The target is a 2Fe-2S ferredoxin from Cyanophyceae.

Target sequence: MVESMAPSTAPSIAQTTYKCVSICQYQSCQRNGSAEVLAMFQQLRLPEFTVSGCGCLGQCSSGPTVKVNPDDVWYCRVKPTDVPEIIEQHLQEGKPVDRLLHPRIHPRFY

Starting minibinder sequence: SYKRWKAKISEDETFEARQIGESKLEAKIYDKNGNPEILNFDLGDDYVGRPEDFLRLFLKVRARKPIEVVQLN

The predicted pose of the binder on its target:
Amino acid sequence: MVESMAPSTAPSIAQTTYKCVSICQYQSCQRNGSAEVLAMFQQLRLPEFTVSGCGCLGQCSSGPTVKVNPDDVWYCRVKPTDVPEIIEQHLQEGKPVDRLLHPRIHPRFY
Amino acid sequence: SYKRWKAKISEDETFEARQIGESKLEAKIYDKNGNPEILNFDLGDDYVGRPEDFLRLFLKVRARKPIEVVQLN
Repeated sequence: MVESMAPSTAPSIAQTTYKCVSICQYQSCQRNGSAEVLAMFQQLRLPEFTVSGCGCLGQCSSGPTVKVNPDDVWYCRVKPTDVPEIIEQHLQEGKPVDRLLHPRIHPRFY
Repeated sequence: SYKRWKAKISEDETFEARQIGESKLEAKIYDKNGNPEILNFDLGDDYVGRPEDFLRLFLKVRARKPIEVVQLN
């Protein structure tokens, strides 16, 4: 059984490593989704990640952009209702949510 | 015809939710003192899951453990 609660977790964070979630709050991202996306992450915050709003992360033409470091994973068109899935599947289980991946930012071989 | 759900988050916190539109939900989490935290979810018309699937996942993440979600109607 590989529970995410391994006993050797770091003193400050369950895994000694944690993820930083950045959510674009620029213009068209901000009102219709990114503010609610940020709020959902904040409401569901856990020791394994931090979340913050940021300026423009690129030329995003639709939906909120969400970037997860250090994984260097970029999501686009993220809705507030996607947030629990991102937290559980990606941030806790390590499996990026494929349907939300930014198709151009993840080039080459994934 | 709109659906309603309940869940017990812990001995001290209870949860209820109801549809208030085709893709909109209103949820309340009551603490042990009866104070509600009111949440509004807009699932959008492109959400492919059932509302209870979203609620179950939301509660699982919030409570850090699986939570049974019961549909009332």

All structures and binding effects described here come from computation rather than experiment.

## Design 1

Changing the binder by Ser23Asn, Arg62Phe and Arg64Lys gives a poorer predicted binder than the starting sequence, which remains the baseline. Helix position 62 still rests against target Leu44, loop position 64 still meets target Leu46, and loop position 23 makes no stable contact either way. Binder Leu39 loses its packing against target Gln43, but the loss cannot be traced to one change.

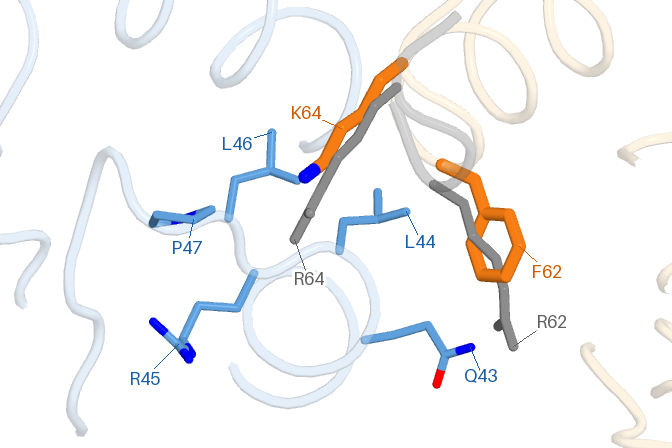
Arg64Lys and Arg62Phe near target Gln43, Leu44 and Leu46, with old side chains in gray, new ones in orange and target residues in blue. Throughout, dashed lines are the polar contacts of just the one model drawn; the text counts only contacts that most of the models share.

## Design 2

The helix changes Phe54Ser, Leu57Glu and Lys60Trp are expected to reduce affinity sharply and are discarded. The original side chains cover target Thr81, Pro84, Glu85 and Glu88, with Lys60 forming a salt bridge to Glu88. The variant cannot be placed reliably, plausibly because it gives up hydrophobic surface and a positive charge while adding an acid beside target glutamates.

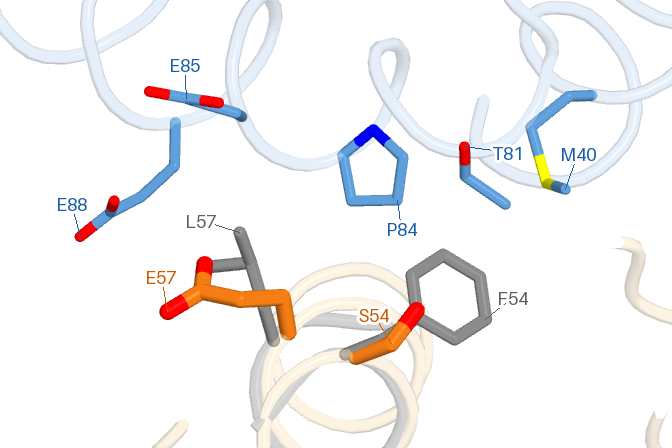
Leu57Glu and Phe54Ser, overlaid on the baseline pose, near target Thr81, Pro84, Glu85 and Glu88.

## Design 3

Together, Glu37Ser, Leu57Val and Phe58Trp are predicted to diminish binding, so the baseline stands. Beforehand, strand residue Glu37 grazes target Gln43, Leu57 lies against target Pro84, Glu85 and Glu88, and Phe58 meets target Met40 and Leu44. The new arrangement is uncertain. Tryptophan may be too bulky here, and valine may weaken the helix.

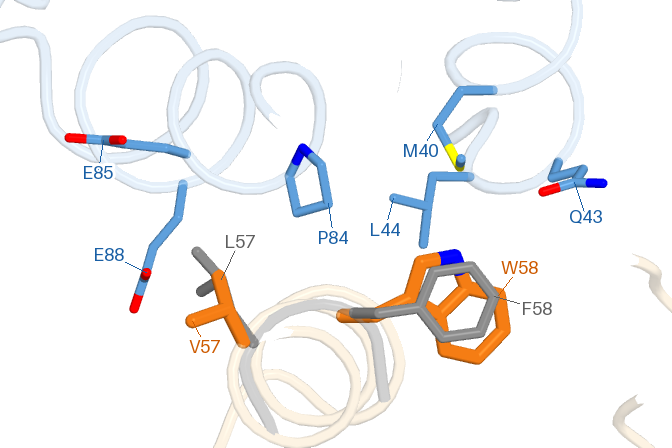
Phe58Trp and Leu57Val beside target Met40, Leu44, Pro84 and Glu88.

## Design 4

With Phe41Tyr, Phe54Ser and Phe58Leu, the design is a much poorer predicted binder and is dropped. In the baseline, Phe41 on the fourth strand and the two helix phenylalanines together cover target Met40, Leu44, Thr81 and Pro84. No dependable complex emerges, suggesting that this largely nonpolar surface needs the aromatic cluster, although the individual effects are unresolved.

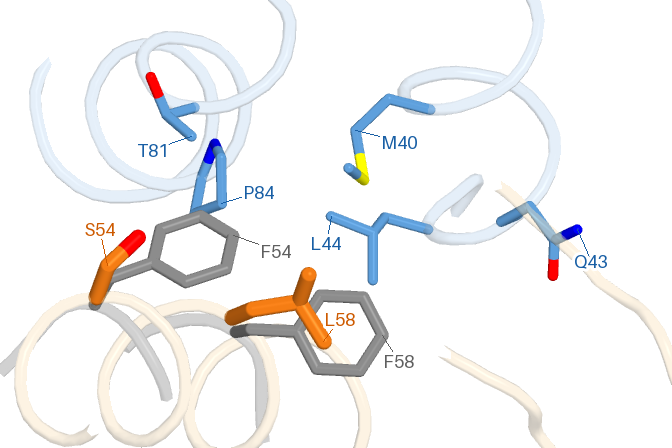
Phe58Leu and Phe54Ser with target Met40, Leu44, Thr81 and Pro84.

## Design 5

Arg64Ile alone is predicted to diminish binding greatly and is not retained. This loop arginine leans on target Leu46, whereas the isoleucine variant has no well-defined bound position. A neighboring leucine is therefore no guarantee that a hydrophobic replacement will suit. Arginine's reach or charge may matter.

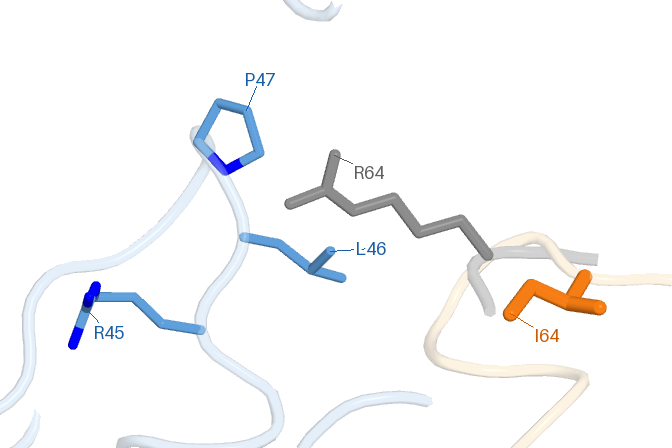
Arg64Ile next to target Arg45, Leu46 and Pro47.

## Design 6

Combining Asp46Asn, Phe54Leu and Val61Glu is expected to reduce affinity severely, leaving the baseline in place. Originally, loop residue Asp46 pairs with target Lys79, Phe54 covers target Thr81 and Pro84, and helix residue Val61 nestles among target Leu44, Pro84 and Ile87. The new contacts cannot be assigned. Burying a charge at that nonpolar site is probably costly, and neutralizing Asp46 also removes a salt bridge.

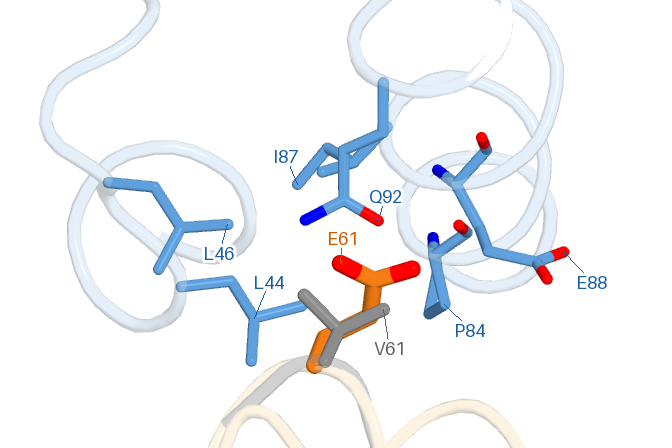
Val61Glu, overlaid on the baseline pose, among target Leu44, Pro84, Ile87 and Glu88.

## Design 7

Glu16Phe, Phe41Ile and Asp42Phe are predicted to boost binding greatly, and all enter the baseline. On the fourth strand, Asp42 only brushes target Thr81, but Phe42 packs against target Glu36, Met40 and Pro80. Ile41 keeps just a light touch on target Met40, and position 16, on the second strand, has no stable contact before or after. Binder Asn40 gains a backbone hydrogen bond to target Gln43, while Leu57 leaves target Glu85. The new aromatic packing is a likely source of the gain, though this design does not isolate it.

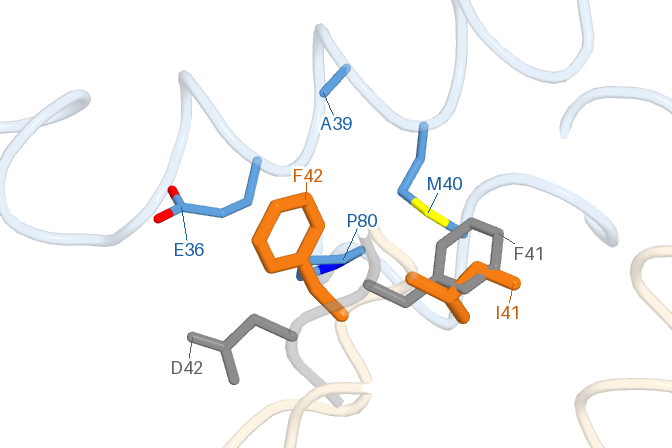
Asp42Phe and Phe41Ile near target Glu36, Met40 and Pro80, with the old binder overlaid on the new pose.

## Design 8

The variant carrying Leu39Glu, Leu43Lys and Asp46Asn is a poorer predicted binder and is set aside. Strand position 39 loses target Gln43, and loop position 43 moves from target Thr81 to Glu36. Position 46 exchanges its salt bridge with target Lys79 for a backbone hydrogen bond to Thr81. Binder Asp45 and Leu57 gain packing, but Asn40 loses its hydrogen bond and Phe42 leaves target Glu36 and Pro80. The strand appears less well seated.

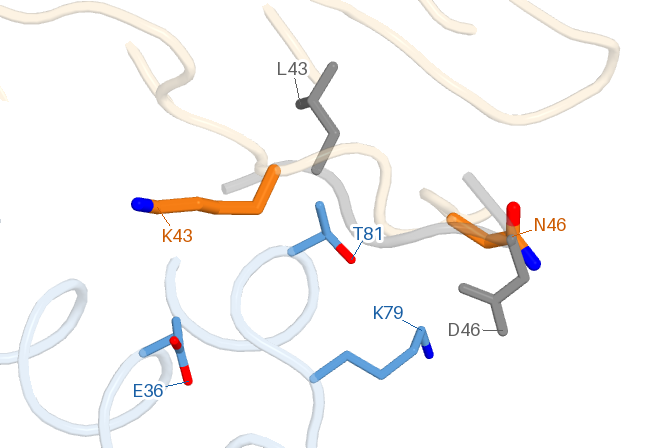
Asp46Asn and Leu43Lys with target Glu36, Lys79 and Thr81.

## Design 9

Introducing Phe42Tyr, Leu57Ile and Lys60Asn is expected to reduce affinity markedly, and none is kept. In the baseline, Phe42 meets target Glu36, Met40 and Pro80, Leu57 touches target Pro84, and Lys60 pairs with target Glu88. The variant's placement is unreliable. The added hydroxyl at 42 or the missing charge at 60 could be responsible.

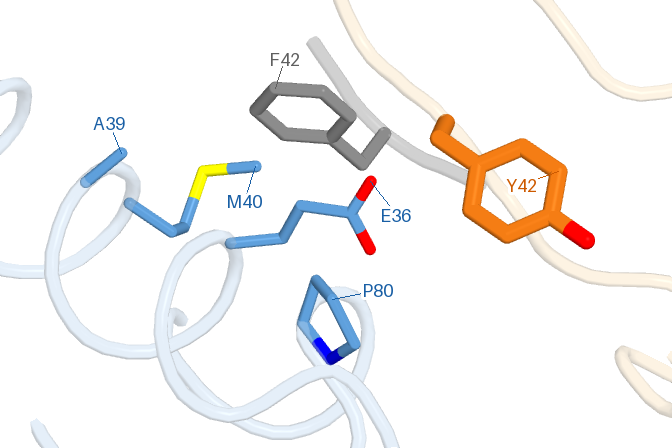
Phe42Tyr beside target Glu36, Ala39, Met40 and Pro80.

## Design 10

The single change Ile41Tyr yields a far poorer predicted binder, so isoleucine stays. Tyrosine packs against target Met40, which isoleucine only skims. However, binder Phe42 loses target Met40 and Pro80, and Arg62 loses a hydrogen bond to the backbone of target Gln43, although Leu57 regains target Glu85. The larger ring seems to win its contact at its neighbor's expense.

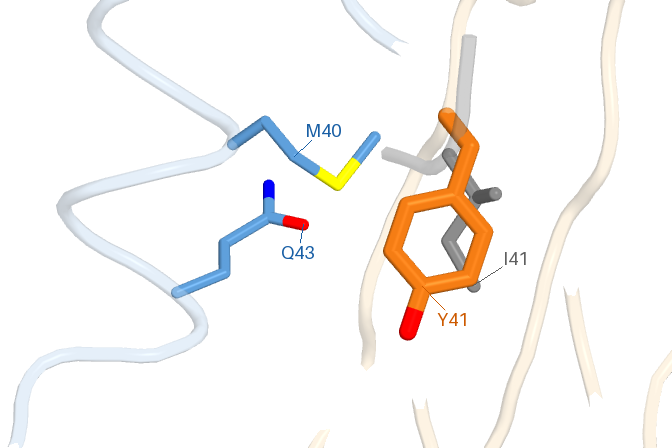
Ile41Tyr near target Met40 and Gln43.

## Design 11

Tyr47Thr is predicted to diminish binding strongly and is rejected. The loop tyrosine lies against target Thr81, which threonine scarcely reaches. Binder Lys60 gains packing with target Glu88, but Asn40 loses its hydrogen bond and Phe42 parts from target Glu36 and Met40. Tyr47 may thus help hold the nearby strand in position.

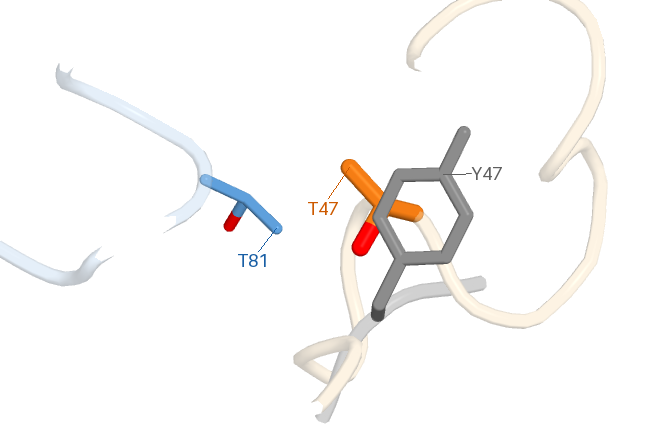
Tyr47Thr next to target Thr81.

## Design 12

Asn40Ser, Phe42Val and Val61Tyr make a much poorer predicted binder, and the baseline is unchanged. The original residues supply the hydrogen bond to target Gln43, the ring against target Met40 and Pro80, and the fit among target Leu44, Pro84 and Ile87. No trustworthy complex results. Valine may be too small at 42, and tyrosine too large at 61.

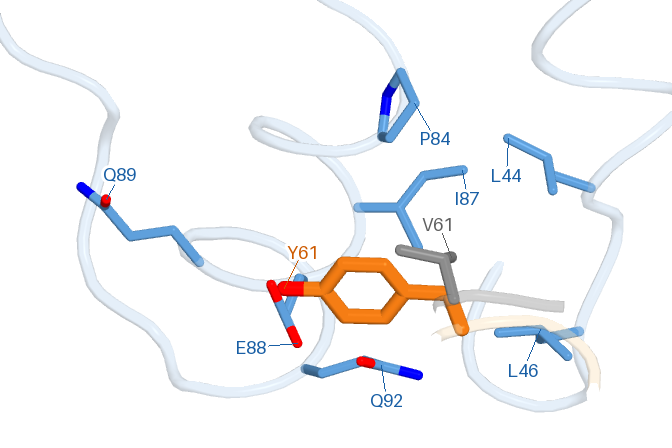
Val61Tyr, overlaid on the baseline pose, among target Leu44, Leu46, Pro84 and Ile87.

## Design 13

The set Pro36Ala, Val48Ala and Glu52Lys is expected to reduce affinity greatly and is not adopted. These strand, loop and helix positions, respectively, have no persistent target contact before or after. Elsewhere, binder Glu37 gains a salt bridge to target Arg45, and Asp46 loses packing against target Lys79. The contacts do not explain so large an effect.

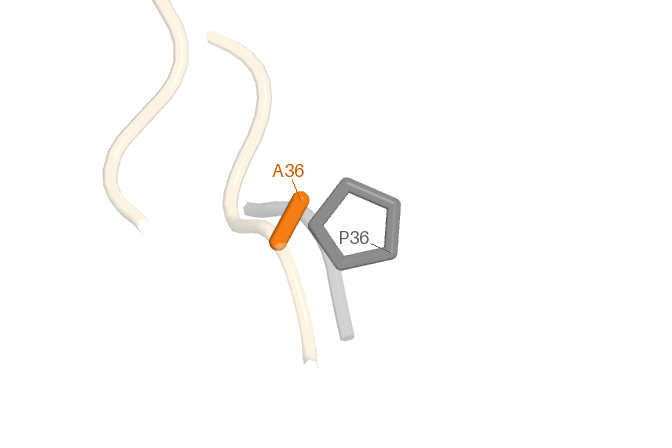
Pro36Ala, with no target residue near enough to be drawn.

## Design 14

The set Asn33Asp, Ile38Asp and Leu57Arg is expected to enhance affinity and is carried forward. Where leucine meets only target Pro84, Arg57 also lies along Glu85 and forms a salt bridge with Glu88. Strand residue Asp38 newly grazes target Gln43, while loop position 33 remains without a stable contact. Arginine complements the acidic surface, but either aspartate could also account for the gain.

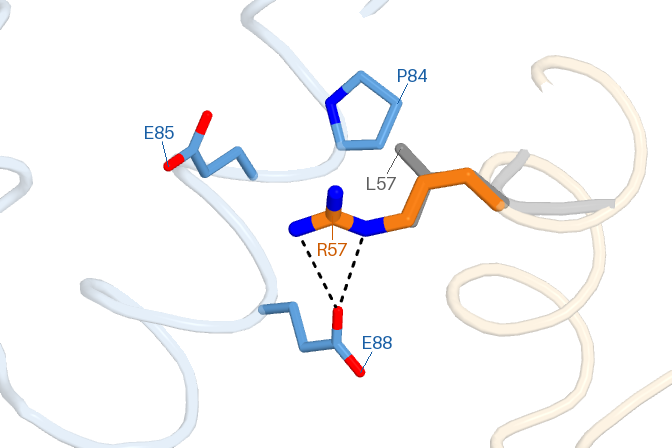
Leu57Arg beside target Pro84, Glu85 and Glu88.

## Design 15

Leu43Tyr, Asp46Trp and Arg64Ile, all in loops, are predicted to diminish binding severely and are discarded. In this baseline, Leu43 and Asp46 lightly touch target Thr81 and Lys79, respectively, and Arg64 forms a salt bridge with target Glu48. The variant has no reliable binding mode. Isoleucine cannot keep that bridge, and the larger rings may crowd the interface.

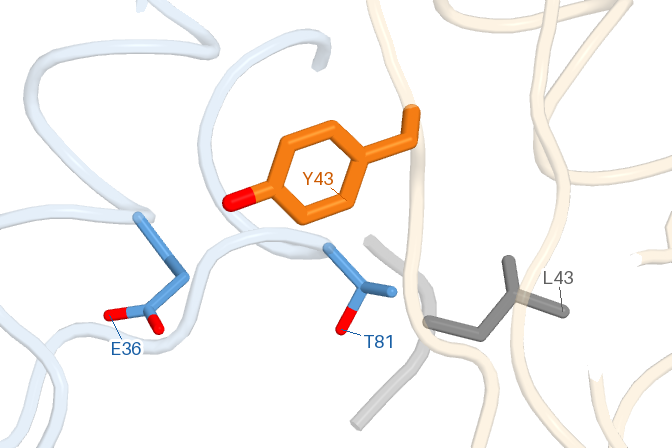
Leu43Tyr, overlaid on the baseline pose, near target Glu36 and Thr81.

## Design 16

With Ser10Asn, Asn40Lys and Phe42Asp, the design is a far poorer predicted binder and is dropped. Position 10, on the first strand, still lacks a steady contact, and Lys40 preserves the backbone hydrogen bond to target Gln43. Asp42 gives up target Met40 and Pro80 and sits against target Glu36, where like charges probably repel. Binder Arg62 also loses its hydrogen bond. New Leu43 packing with target Thr81 and an Arg57 salt bridge to target Glu85 apparently do not compensate.

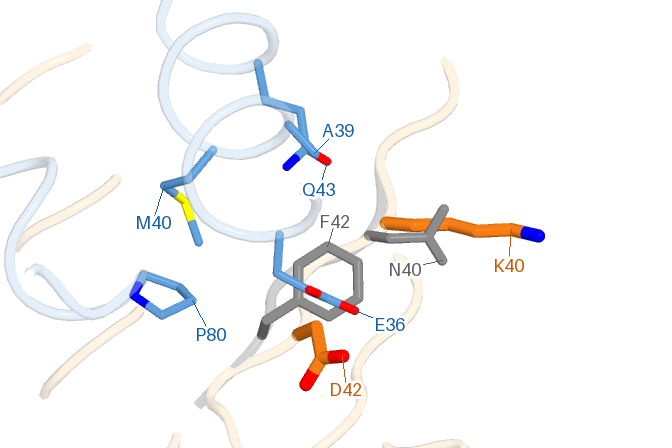
Phe42Asp and Asn40Lys with target Glu36, Met40, Gln43 and Pro80.

## Design 17

Arg57Ile alone produces a better predicted binder, which becomes the baseline. Isoleucine keeps the packing against target Pro84 but gives up the Glu85 contact and the Glu88 salt bridge, so contacts alone do not explain the gain. A compact hydrophobic group may suit the proline ring, while an exposed salt bridge may add little. The result also cautions against crediting arginine for design 14 or blaming isoleucine for design 9.

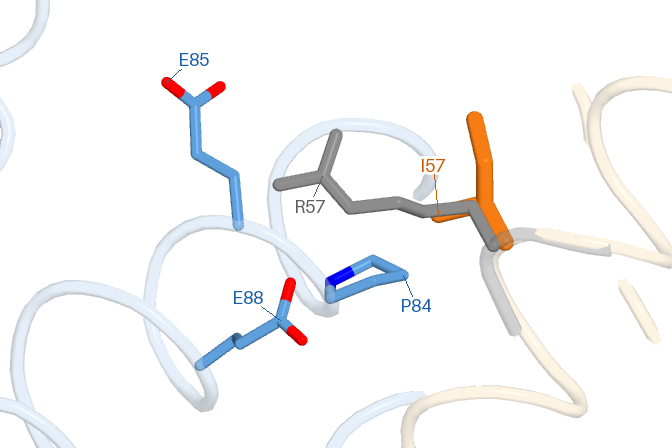
Arg57Ile beside target Pro84, Glu85 and Glu88.

## Design 18

Together, Leu39Phe, Ile41Val and Phe58Pro are expected to reduce affinity sharply and are not kept. In the baseline, Leu39 meets target Gln43, Ile41 skims target Met40, and Phe58 covers target Met40 and Leu44. The variant cannot be positioned with confidence. Proline removes the aromatic ring and probably distorts the helix, though the strand changes may contribute.

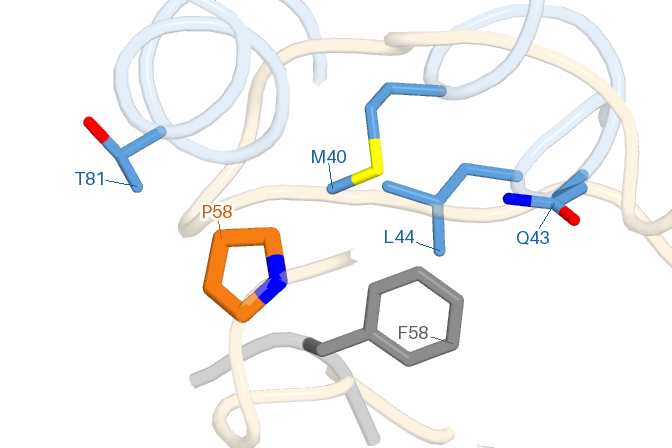
Phe58Pro, overlaid on the baseline pose, near target Met40, Gln43 and Leu44.

## Overall result

Design 17 is the best overall and a far better predicted binder than the start, with a confidently modelled interface. It carries Glu16Phe, Asn33Asp, Ile38Asp, Phe41Ile, Asp42Phe and Leu57Ile.

Final sequence: SYKRWKAKISEDETFFARQIGESKLEAKIYDKDGNPEDLNIFLGDDYVGRPEDFLRIFLKVRARKPIEVVQLN

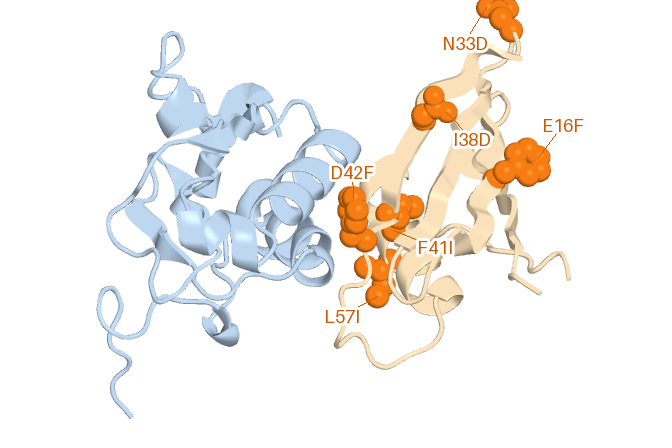
The final complex, with the target in pale blue, the binder in pale orange and side chains that differ from the start as orange spheres.

## What the target favors

The predictions favor a hydrophobic helix face over target Met40, Leu44, Thr81, Pro84 and Ile87, built from binder Phe54, Phe58, Ile57 and the small Val61. On the fourth strand, they favor phenylalanine at 42 against target Glu36, Met40 and Pro80, with isoleucine rather than tyrosine beside it at 41. In the following loop, tyrosine at 47 suits target Thr81.

Around this core, binder Leu39, the Asn40 backbone and Arg62 engage target Gln43. Binder Asp46, Lys60 and Arg64 supply opposite charges to target Lys79, Glu88 and Glu48, respectively. Only the preferences at 41, 47, 57 and 64 rest on single changes; the others are inferred from combinations and modelled contacts.

The predictions argue against acids at binder positions 42 and 61, a bulky ring at 61, proline within the helix, shrinking the interface aromatics, and isoleucine in place of Arg64. They favor preserving the core packing and the seating of the strand over simply adding contacts or salt bridges.